Client: The target is an archaeal acylphosphatase, and my antibody Fv is modelled against a patch of its strands and loops.

Target sequence: MNEEKRVEIKVFGLVQGVFFRASTRDVGRKLGLKGTVRNMNDGSVEIIAEGTEEKLSKLIKFAKQGPPSAEVYDVQVTWIQAKGDMTYFGISF

Starting Fv: VH: QVQLVQSGAEVKKPGASVKVSCKASGYTFTGYGINWMRQAPGQGLEWMGWINPNTGNKTYADKFQGRVTFTLDTSISTAYMELSRLRSDDTAVYYCARLPTLREGRDYWGQGTLVTVSS VL: DVVMTQSPLSLPVTLGQPASISCRSSQSVLSSNGKNLLHWYLQKPGQSPQLLIYLGSNRFSGVPDRFSGSGSGTDFTLKISRVEAEDVGVYYCMQVHENLYTFGQGTKLEIK

Predicted structure:
């Protein structure tokens, strides 16, 4: 049984106003992950997710690519211990 | 054709504020970020920050945090940069620009706005 | 914050001779998709900056092929194979890291 983990992902680039949050939510839900995605004031997108390492790695792969309208410059990933405080994947404001 | 047209030169006293406009034409205004730069006489280019016209989100360079404000009027495709508490070393040409992206290897610069701060 | 260092800061060149300008970044500008977020500009006297090279090595439309960019990660070079009188001005590198932009100090190219 795979241990649950937590990832904090910060996505830089032309990533706001390009359906990034909606696409991330849909990918997260399809993977069965719990988490949230939001626009940050610095122009980045923040993704926080919990699940198995395998599923989280698939989410990170999506974040590095982004939806078709996005241009991802960089992705910073921080792995931490799962806290168990997240709900099904949604957009946060 | 894409154009960024800036407001005219200004002369200000120390302690005042200045607001420079940047009117965009020839493209979908909300589709591209607007960057602000300045260049003091005889000095290099300095990035001041960026605003997303679609979301209103903005990033200010640390040097200008607390003194600069970016705003928009999307109904007239115009971006604004306001710099407050002016000092003599704020004398510079101020530029707005669309800078190159990963998908688009082109940029567009406004003509520049000279702001002179003197007693 | 990223620091961009250009060298030389002053570059006198004889017409027809090659010129080379270096730009070093304190942090890598290589994006997660393998492209360098570094650009070169020329600012001729009295003009707005004009794009020469984007994404490390791509020549902007209309820029003569005597201009070339190379390098990756932290170290970048702009080369002019044969300097012409119209090349006079100040050259800047510019990078993007974490949605923050930084210009180098500039290199003033002059004909000696």
């Amino acid at each position: 049984m795979n241990e649950e983990k937590r990832v904090e992902i910060k996505v830089f680039g032309l990533v706001q106003g390009v359906f990034f949050r909606a696409s991330t939510r849909d990918v997260g839900r399809k993977l069965g992950l719990k988490g949230t995605v939001r626009n940050m004031n610095d122009g980045s997108v923040e993704i926080i997710a919990e699940g198995t390492e395998e599923k989280l790695s698939k989410l990170i792969k999506f974040a590095k690519q982004g939806p078709p309208s996005a241009e991802v410059y960089d992705v910073q990933v921080t792995w931490i211990q799962a806290k168990g405080d997240m709900t099904y994947f949604g957009i946060s404001f | 054709q894409v154009q960024l047209v800036q407001s005219g030169a200004e002369v200000k006293k120390p302690g005042a504020s200045v607001k420079v406009s940047c009117k965009a034409s020839g493209y979908t205004f909300t589709g591209y970020g607007i960057n602000w730069m300045r260049q003091a006489p005889g000095q290099g280019l300095e990035w001041m920050g960026w605003i997303n016209p679609n979301t209103g989100n903005k990033t200010y360079a640390d040097k200008f945090q607390g003194r600069v404000t970016f705003t928009l009027d999307t109904s007239i495709s115009t971006a604004y940069m306001e710099l407050s508490r002016l000092r003599s070393d704020d004398t510079a040409v101020y530029y707005c620009a669309r800078l190159p992206t990963l998908r688009e290897g082109r940029d567009y610069w406004g003509q520049g706005t000279l702001v002179t701060v003197s007693s | 914050d990223v620091v961009m260092t250009q060298s030389p800061l002053s570059l006198p060149v004889t017409l027809g001779q090659p010129a080379s300008i270096s730009c070093r970044s304190s942090q890598s500008v290589l994006s997660s998709n393998g492209k360098n977020l570094l650009h070169w500009y020329l600012q001729k006297p009295g003009q707005s900056p004009q794009l020469l090279i984007y994404l490390g090595s791509n020549r902007f439309s209309g820029v003569p092929d005597r201009f070339s960019g190379s390098g990756s990660g932290t170290d970048f070079t702009l080369k002019i194979s044969r300097v012409e009188a119209e090349d006079v001005g100040v050259y800047y590198c510019m990078q993007v890291h974490e949605n923050l932009y930084t210009f180098g100090q500039g290199t003033k190219l002059e004909i000696k």

Consultant: None of these antibodies has been made or assayed, so every structure and binding effect is a prediction. HC and LC mark the antibody's heavy and light chains, each numbered sequentially. Residues without either label belong to the target.

Client: What does HC Leu102 to Lys do?

Consultant: This CDR-H3 leucine rests against Glu71 and Tyr73, and its backbone hydrogen-bonds to Glu71. The edit is expected to hurt. No reliable pose emerges, but lysine may cover the aromatic ring less well than a branched, nonpolar side chain.

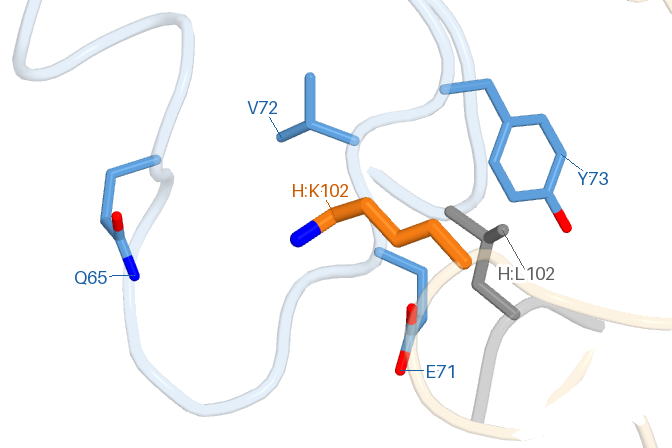
HC Leu102 to Lys near Glu71 and Tyr73, with the old side chain gray, the new orange and target residues blue. These views use one predicted model apiece and draw its polar contacts as dashes; the text goes by what most predictions agree on, which may be fewer bonds.

Client: And LC Asn99 to Phe?

Consultant: The asparagine, in CDR-L3, touches Phe12 and hydrogen-bonds to the backbones of Gly13 and Asp42. The variant scores below the template, meaning the best design so far. Its placement is uncertain, plausibly because a phenyl ring cannot supply those bonds.

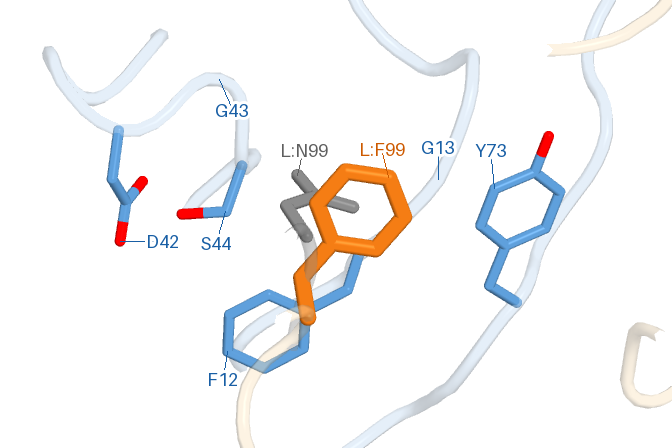
LC Asn99 to Phe beside Phe12, Gly13 and Asp42.

Client: What about HC Thr101 to Asn, HC Leu102 to Ile and HC Arg103 to Phe together?

Consultant: All three hydrogen-bond to Glu71. The threonine also touches Leu14 and the leucine Tyr73, while the arginine forms a salt bridge with Glu71 and bonds to the backbone from Pro68 to Ala70. This is a poorer predicted binder, with no settled pose. Lost polar contacts may contribute, but no single edit can be blamed.

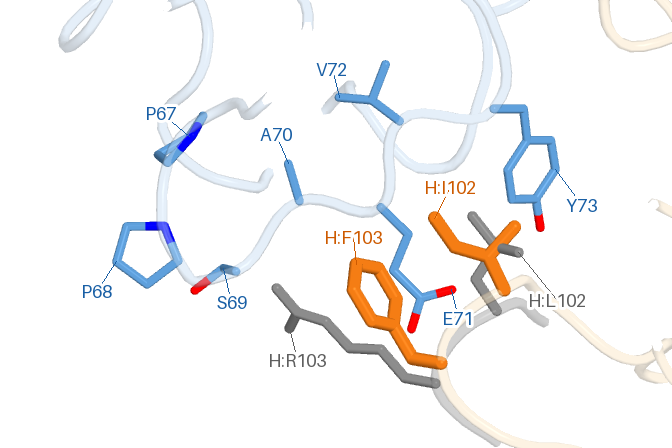
HC Arg103 to Phe and HC Leu102 to Ile, overlaid on the template's pose near Ser69, Glu71 and Tyr73.

Client: HC Leu102 to Tyr?

Consultant: Replacing the leucine that lies on Glu71 and Tyr73 is again expected to hurt. The geometry is unresolved, though the ring may be too bulky here.

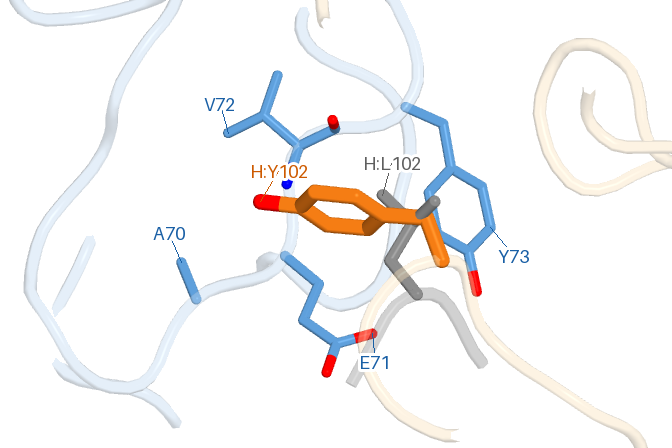
HC Leu102 to Tyr, overlaid on the template's pose near Glu71 and Tyr73.

Client: How does HC Thr101 to Tyr fare?

Consultant: Threonine touches Leu14 and hydrogen-bonds to Glu71. The variant scores above the template and replaces it. Tyrosine lies against both residues without that bond. In CDR-H2, HC Asn54 now meets Gly17, HC Thr55 bonds to Gln16 and HC Asn57 reaches Asn41, while LC Ser31 and LC Ser32 lose contacts with Tyr73. The benefit may come from this wider shift more than from the ring.

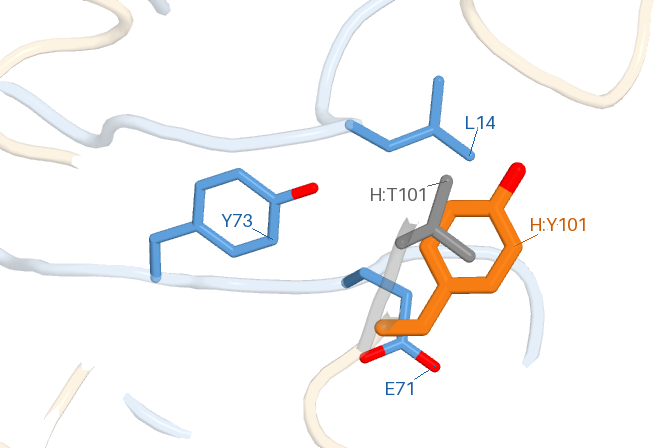
HC Thr101 to Tyr beside Leu14 and Glu71.

Client: What happens with HC Arg103 to Lys?

Consultant: Arginine now bonds to the Ala70 backbone and holds Glu71 through packing, a backbone hydrogen bond and a salt bridge. Predicted binding is about the same, so arginine stays. Lysine loses the salt bridge but adds a bond to the Pro68 backbone. Elsewhere, HC Trp50 meets Gly43 and LC Tyr101 loses a bond to Tyr73. These changes may cancel out.

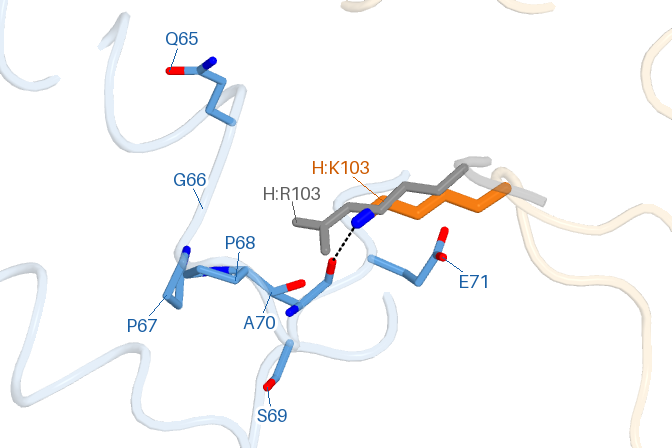
HC Arg103 to Lys near Pro68, Ala70 and Glu71.

Client: And HC Gly31 to Phe?

Consultant: This CDR-H1 glycine only grazes Leu14. The variant is a poorer predicted binder and cannot be placed reliably. So slight a contact does not explain the result.

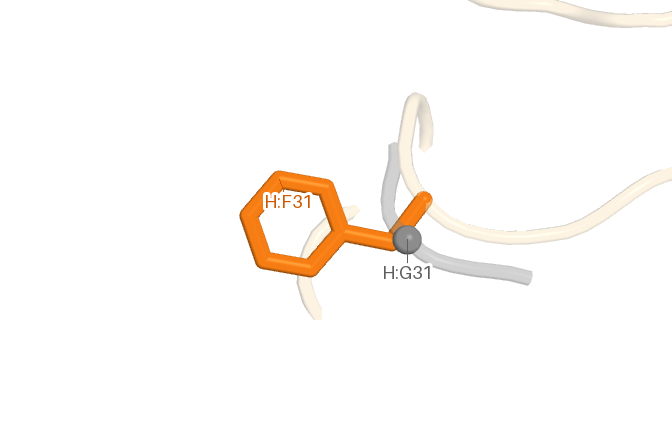
HC Gly31 to Phe, with no target residue close enough to draw.

Client: LC Ser32 to Glu?

Consultant: In CDR-L1, this serine hydrogen-bonds to Asp74 through both backbone and side chain, and nestles against Val75, bonding to its backbone. The edit is expected to hurt badly. There is no dependable pose, but a longer, negative side chain would probably crowd the strand and repel Asp74.

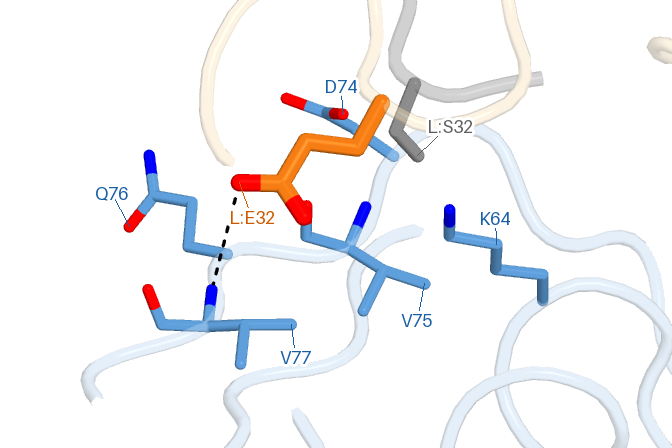
LC Ser32 to Glu near Lys64, Asp74 and Val75.

Client: What about HC Leu102 to Lys on the current template?

Consultant: Leucine still lies on Tyr73, with its backbone bonded to Glu71. This time lysine scores far below the template, again without a clear pose. The nearby negative charge apparently does not make up for losing leucine's fit.

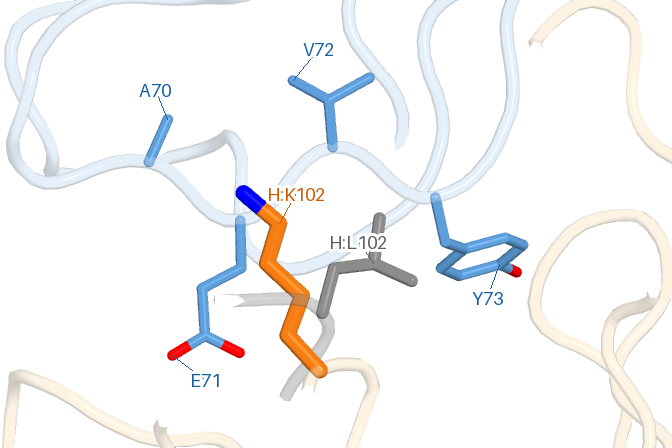
HC Leu102 to Lys near Ala70, Glu71 and Tyr73.

Client: What does HC Asn52 to Arg do?

Consultant: This CDR-H2 asparagine bonds to the Gln16 backbone. The variant is a better predicted binder and becomes the template. Arginine bonds to the Gly13 backbone instead, and HC Trp50 settles against Asp42 and Gly43. HC Asn54 trades Gly17 for the Gln16 backbone, and HC Thr55 loses its bond to Gln16. The gain may reflect how the whole loop sits in this template.

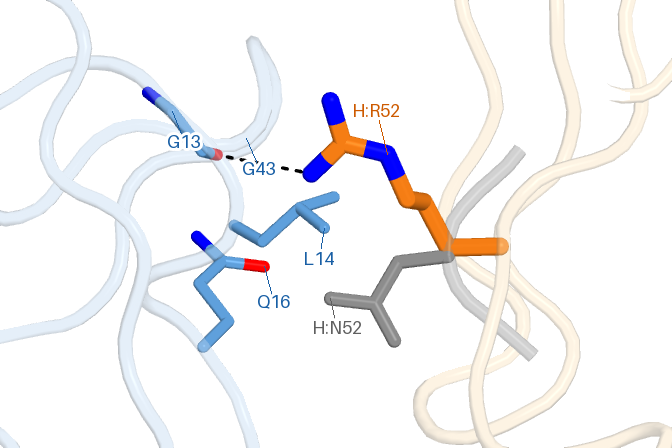
HC Asn52 to Arg near Gly13, Leu14 and Gln16.

Client: And LC Glu98 to Met?

Consultant: The glutamate, in CDR-L3, touches Phe12 and Gln76 and hydrogen-bonds to the latter. Methionine scores below it. Only the Phe12 contact survives, which suggests that Gln76 needs a polar partner.

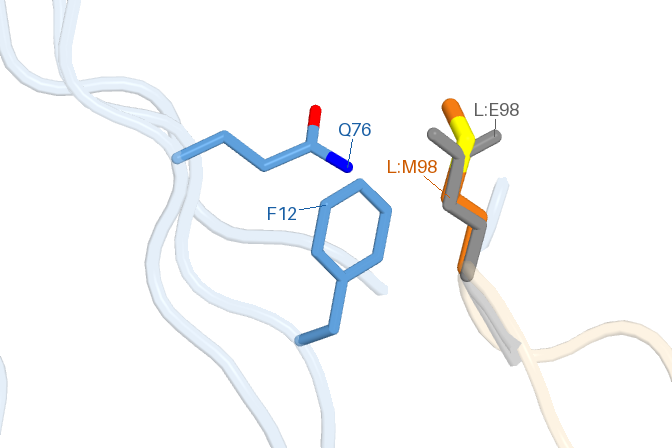
LC Glu98 to Met beside Phe12 and Gln76.

Client: HC Tyr101 to Phe?

Consultant: Tyrosine leans on Leu14 and Glu71. Removing its hydroxyl gives a much poorer predicted binder with no trustworthy pose. The contacts do not explain this, since the hydroxyl shows no bond to the target.

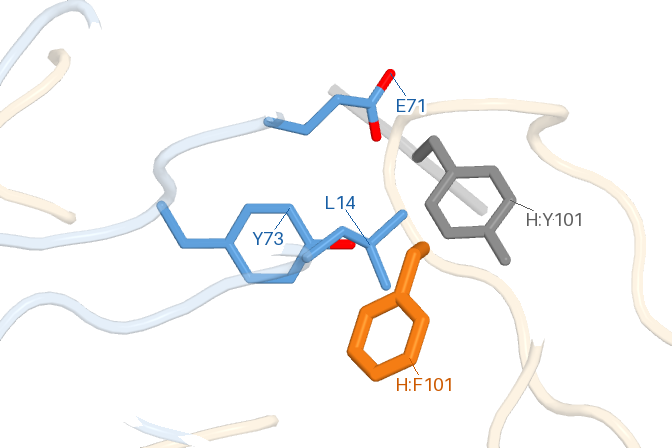
HC Tyr101 to Phe near Leu14, Glu71 and Tyr73.

Client: How about combining HC Arg52 to Lys, HC Asn54 to Pro and LC Val96 to Ile?

Consultant: Arginine bonds to the Gly13 backbone, asparagine bonds to the Gln16 backbone, and valine, in CDR-L3, touches Tyr73. Together the edits are expected to hurt severely, and the pose is uncertain. Lost bonds, a constrained loop or crowding could each contribute, but their effects cannot be separated.

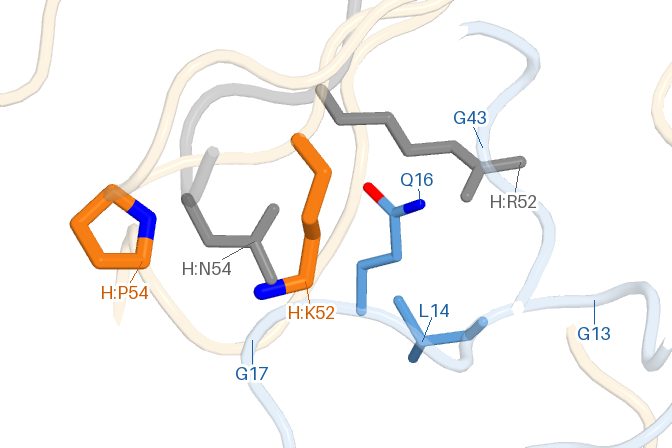
HC Arg52 to Lys and HC Asn54 to Pro near Gly13, Gln16 and Gly17.

Client: What about HC Tyr101 to Pro?

Consultant: That removes the ring lying against Leu14 and Glu71. The edit is expected to help and is carried forward. Proline only brushes Glu71, and LC Asn33 loses its bond to the Val72 backbone, so contacts do not account for the gain. Proline may hold CDR-H3 in a suitable shape.

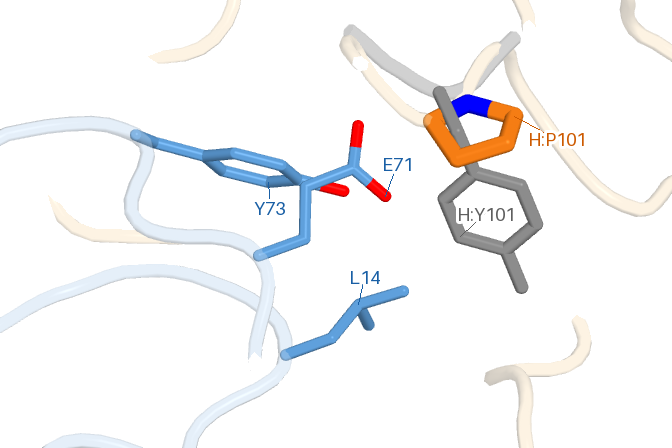
HC Tyr101 to Pro near Leu14 and Glu71.

Client: And HC Thr59 to Arg with LC Leu37 to Met and LC Glu98 to Asn?

Consultant: Threonine skims Asn41 and Asp42, leucine touches Tyr73, and glutamate meets Phe12 and bonds to Gln76. The variant scores above the template, and all three edits are kept. Arginine rests against Asp42, while methionine and asparagine preserve their predecessors' contacts. A positive charge near Asp42 could be favorable, but no variant isolates it.

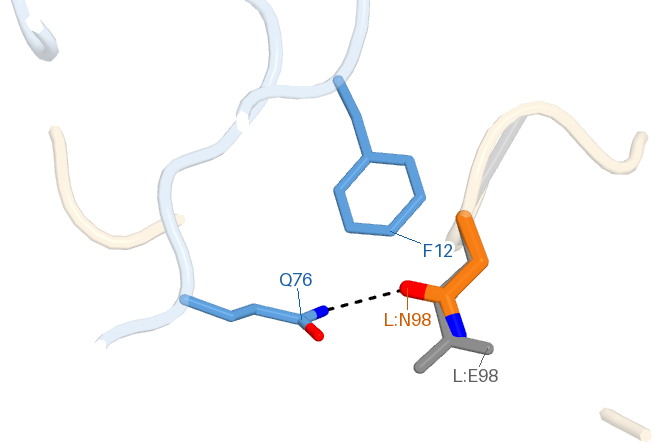
LC Glu98 to Asn beside Phe12 and Gln76.

Client: What does the reversal, HC Arg52 to Asn, do?

Consultant: Arginine here bonds to the Gly13 backbone and touches Leu14. The variant scores about level with the template, which stays. Asparagine takes over the Gln16 backbone bond from HC Asn54, which now touches Gly17. In this setting, either hydrogen-bond arrangement seems to serve.

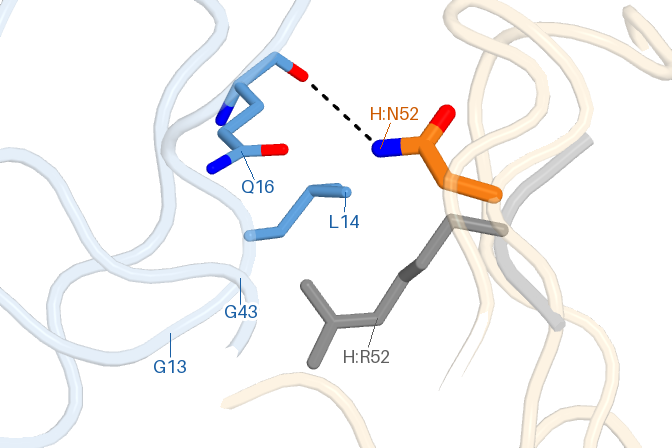
HC Arg52 to Asn near Gly13, Leu14 and Gln16.

Client: And HC Arg52 to Pro?

Consultant: The same Gly13 and Leu14 contacts are at stake. This is a poorer predicted binder. Proline makes no lasting target contact. HC Trp50 and HC Pro53 pick up Leu14, and HC Asn54 meets Gly17, but HC Trp50 leaves Asp42 and Gly43, and HC Thr55 leaves Gln16. Unlike arginine and asparagine, proline cannot donate a hydrogen bond, which may be the cost.

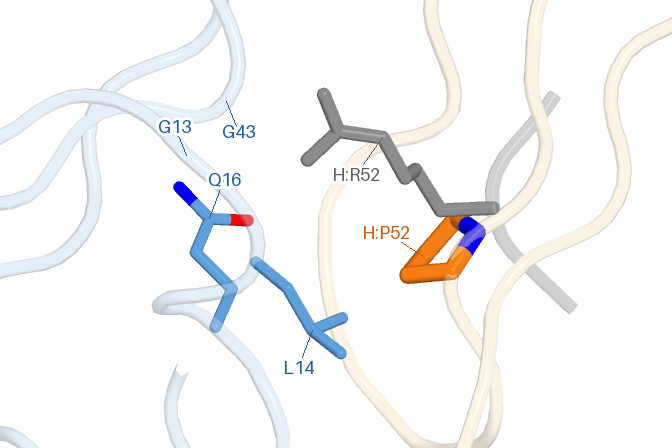
HC Arg52 to Pro near Gly13, Leu14 and Gly43.

Client: HC Leu102 to Arg?

Consultant: Leucine lies on Glu71 and Tyr73, with its backbone bonded to Glu71. The edit is expected to hurt. Arginine loses both that bond and Tyr73, and scarcely reaches Glu71 despite their opposite charges. Shape seems to matter more than charge here.

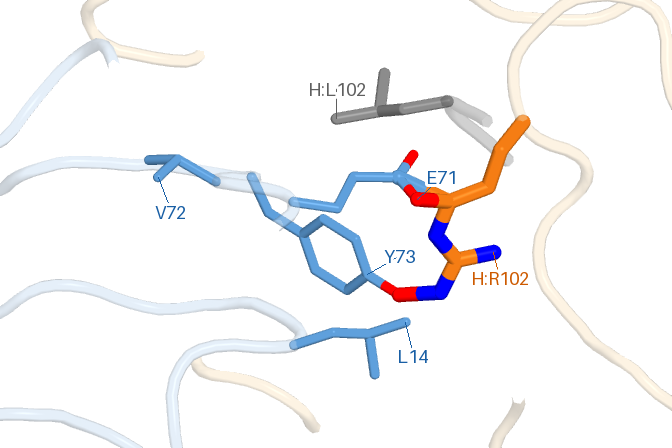
HC Leu102 to Arg near Leu14, Glu71 and Tyr73.

Client: Which design comes out best overall?

Consultant: The one carrying HC Asn52 to Arg, HC Thr59 to Arg, HC Thr101 to Pro, LC Leu37 to Met and LC Glu98 to Asn. It is a far better predicted binder than the start, with a confidently modelled interface.

Its sequence: VH: QVQLVQSGAEVKKPGASVKVSCKASGYTFTGYGINWMRQAPGQGLEWMGWIRPNTGNKRYADKFQGRVTFTLDTSISTAYMELSRLRSDDTAVYYCARLPPLREGRDYWGQGTLVTVSS VL: DVVMTQSPLSLPVTLGQPASISCRSSQSVLSSNGKNMLHWYLQKPGQSPQLLIYLGSNRFSGVPDRFSGSGSGTDFTLKISRVEAEDVGVYYCMQVHNNLYTFGQGTKLEIK

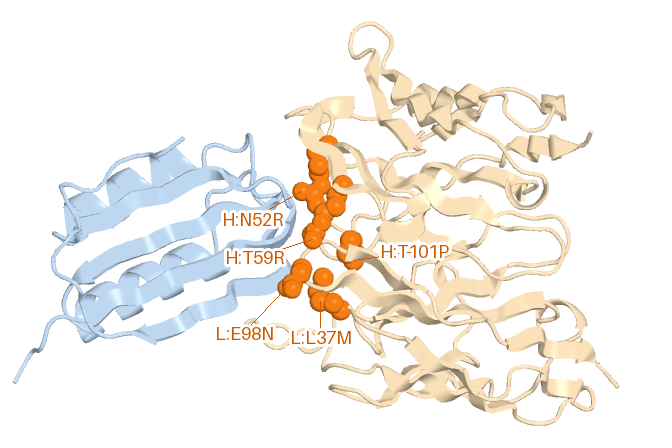
The whole final complex, target pale blue and binder pale orange, with side chains that differ from the start as orange spheres.

Client: So what does this target want from a binder?

Consultant: The predictions favor nonpolar cover for Tyr73, supplied by HC Leu102, LC Met37 and LC Val96, with hydrogen bonds around it, many to the target's backbone. That means a small serine at LC 32 for Asp74 and Val75, asparagine at LC 99 for Gly13 and Asp42, and a polar residue at LC 98 that touches Phe12 and bonds to Gln76. HC 52 suits a donor such as arginine or asparagine. Proline is favored at HC 101 despite little contact, while arginine at HC 59 has support only as part of a group.

They argue against lysine, arginine or tyrosine at HC 102, glutamate at LC 32, methionine at LC 98, proline at HC 52, and phenylalanine at HC 31, HC 101 or LC 99.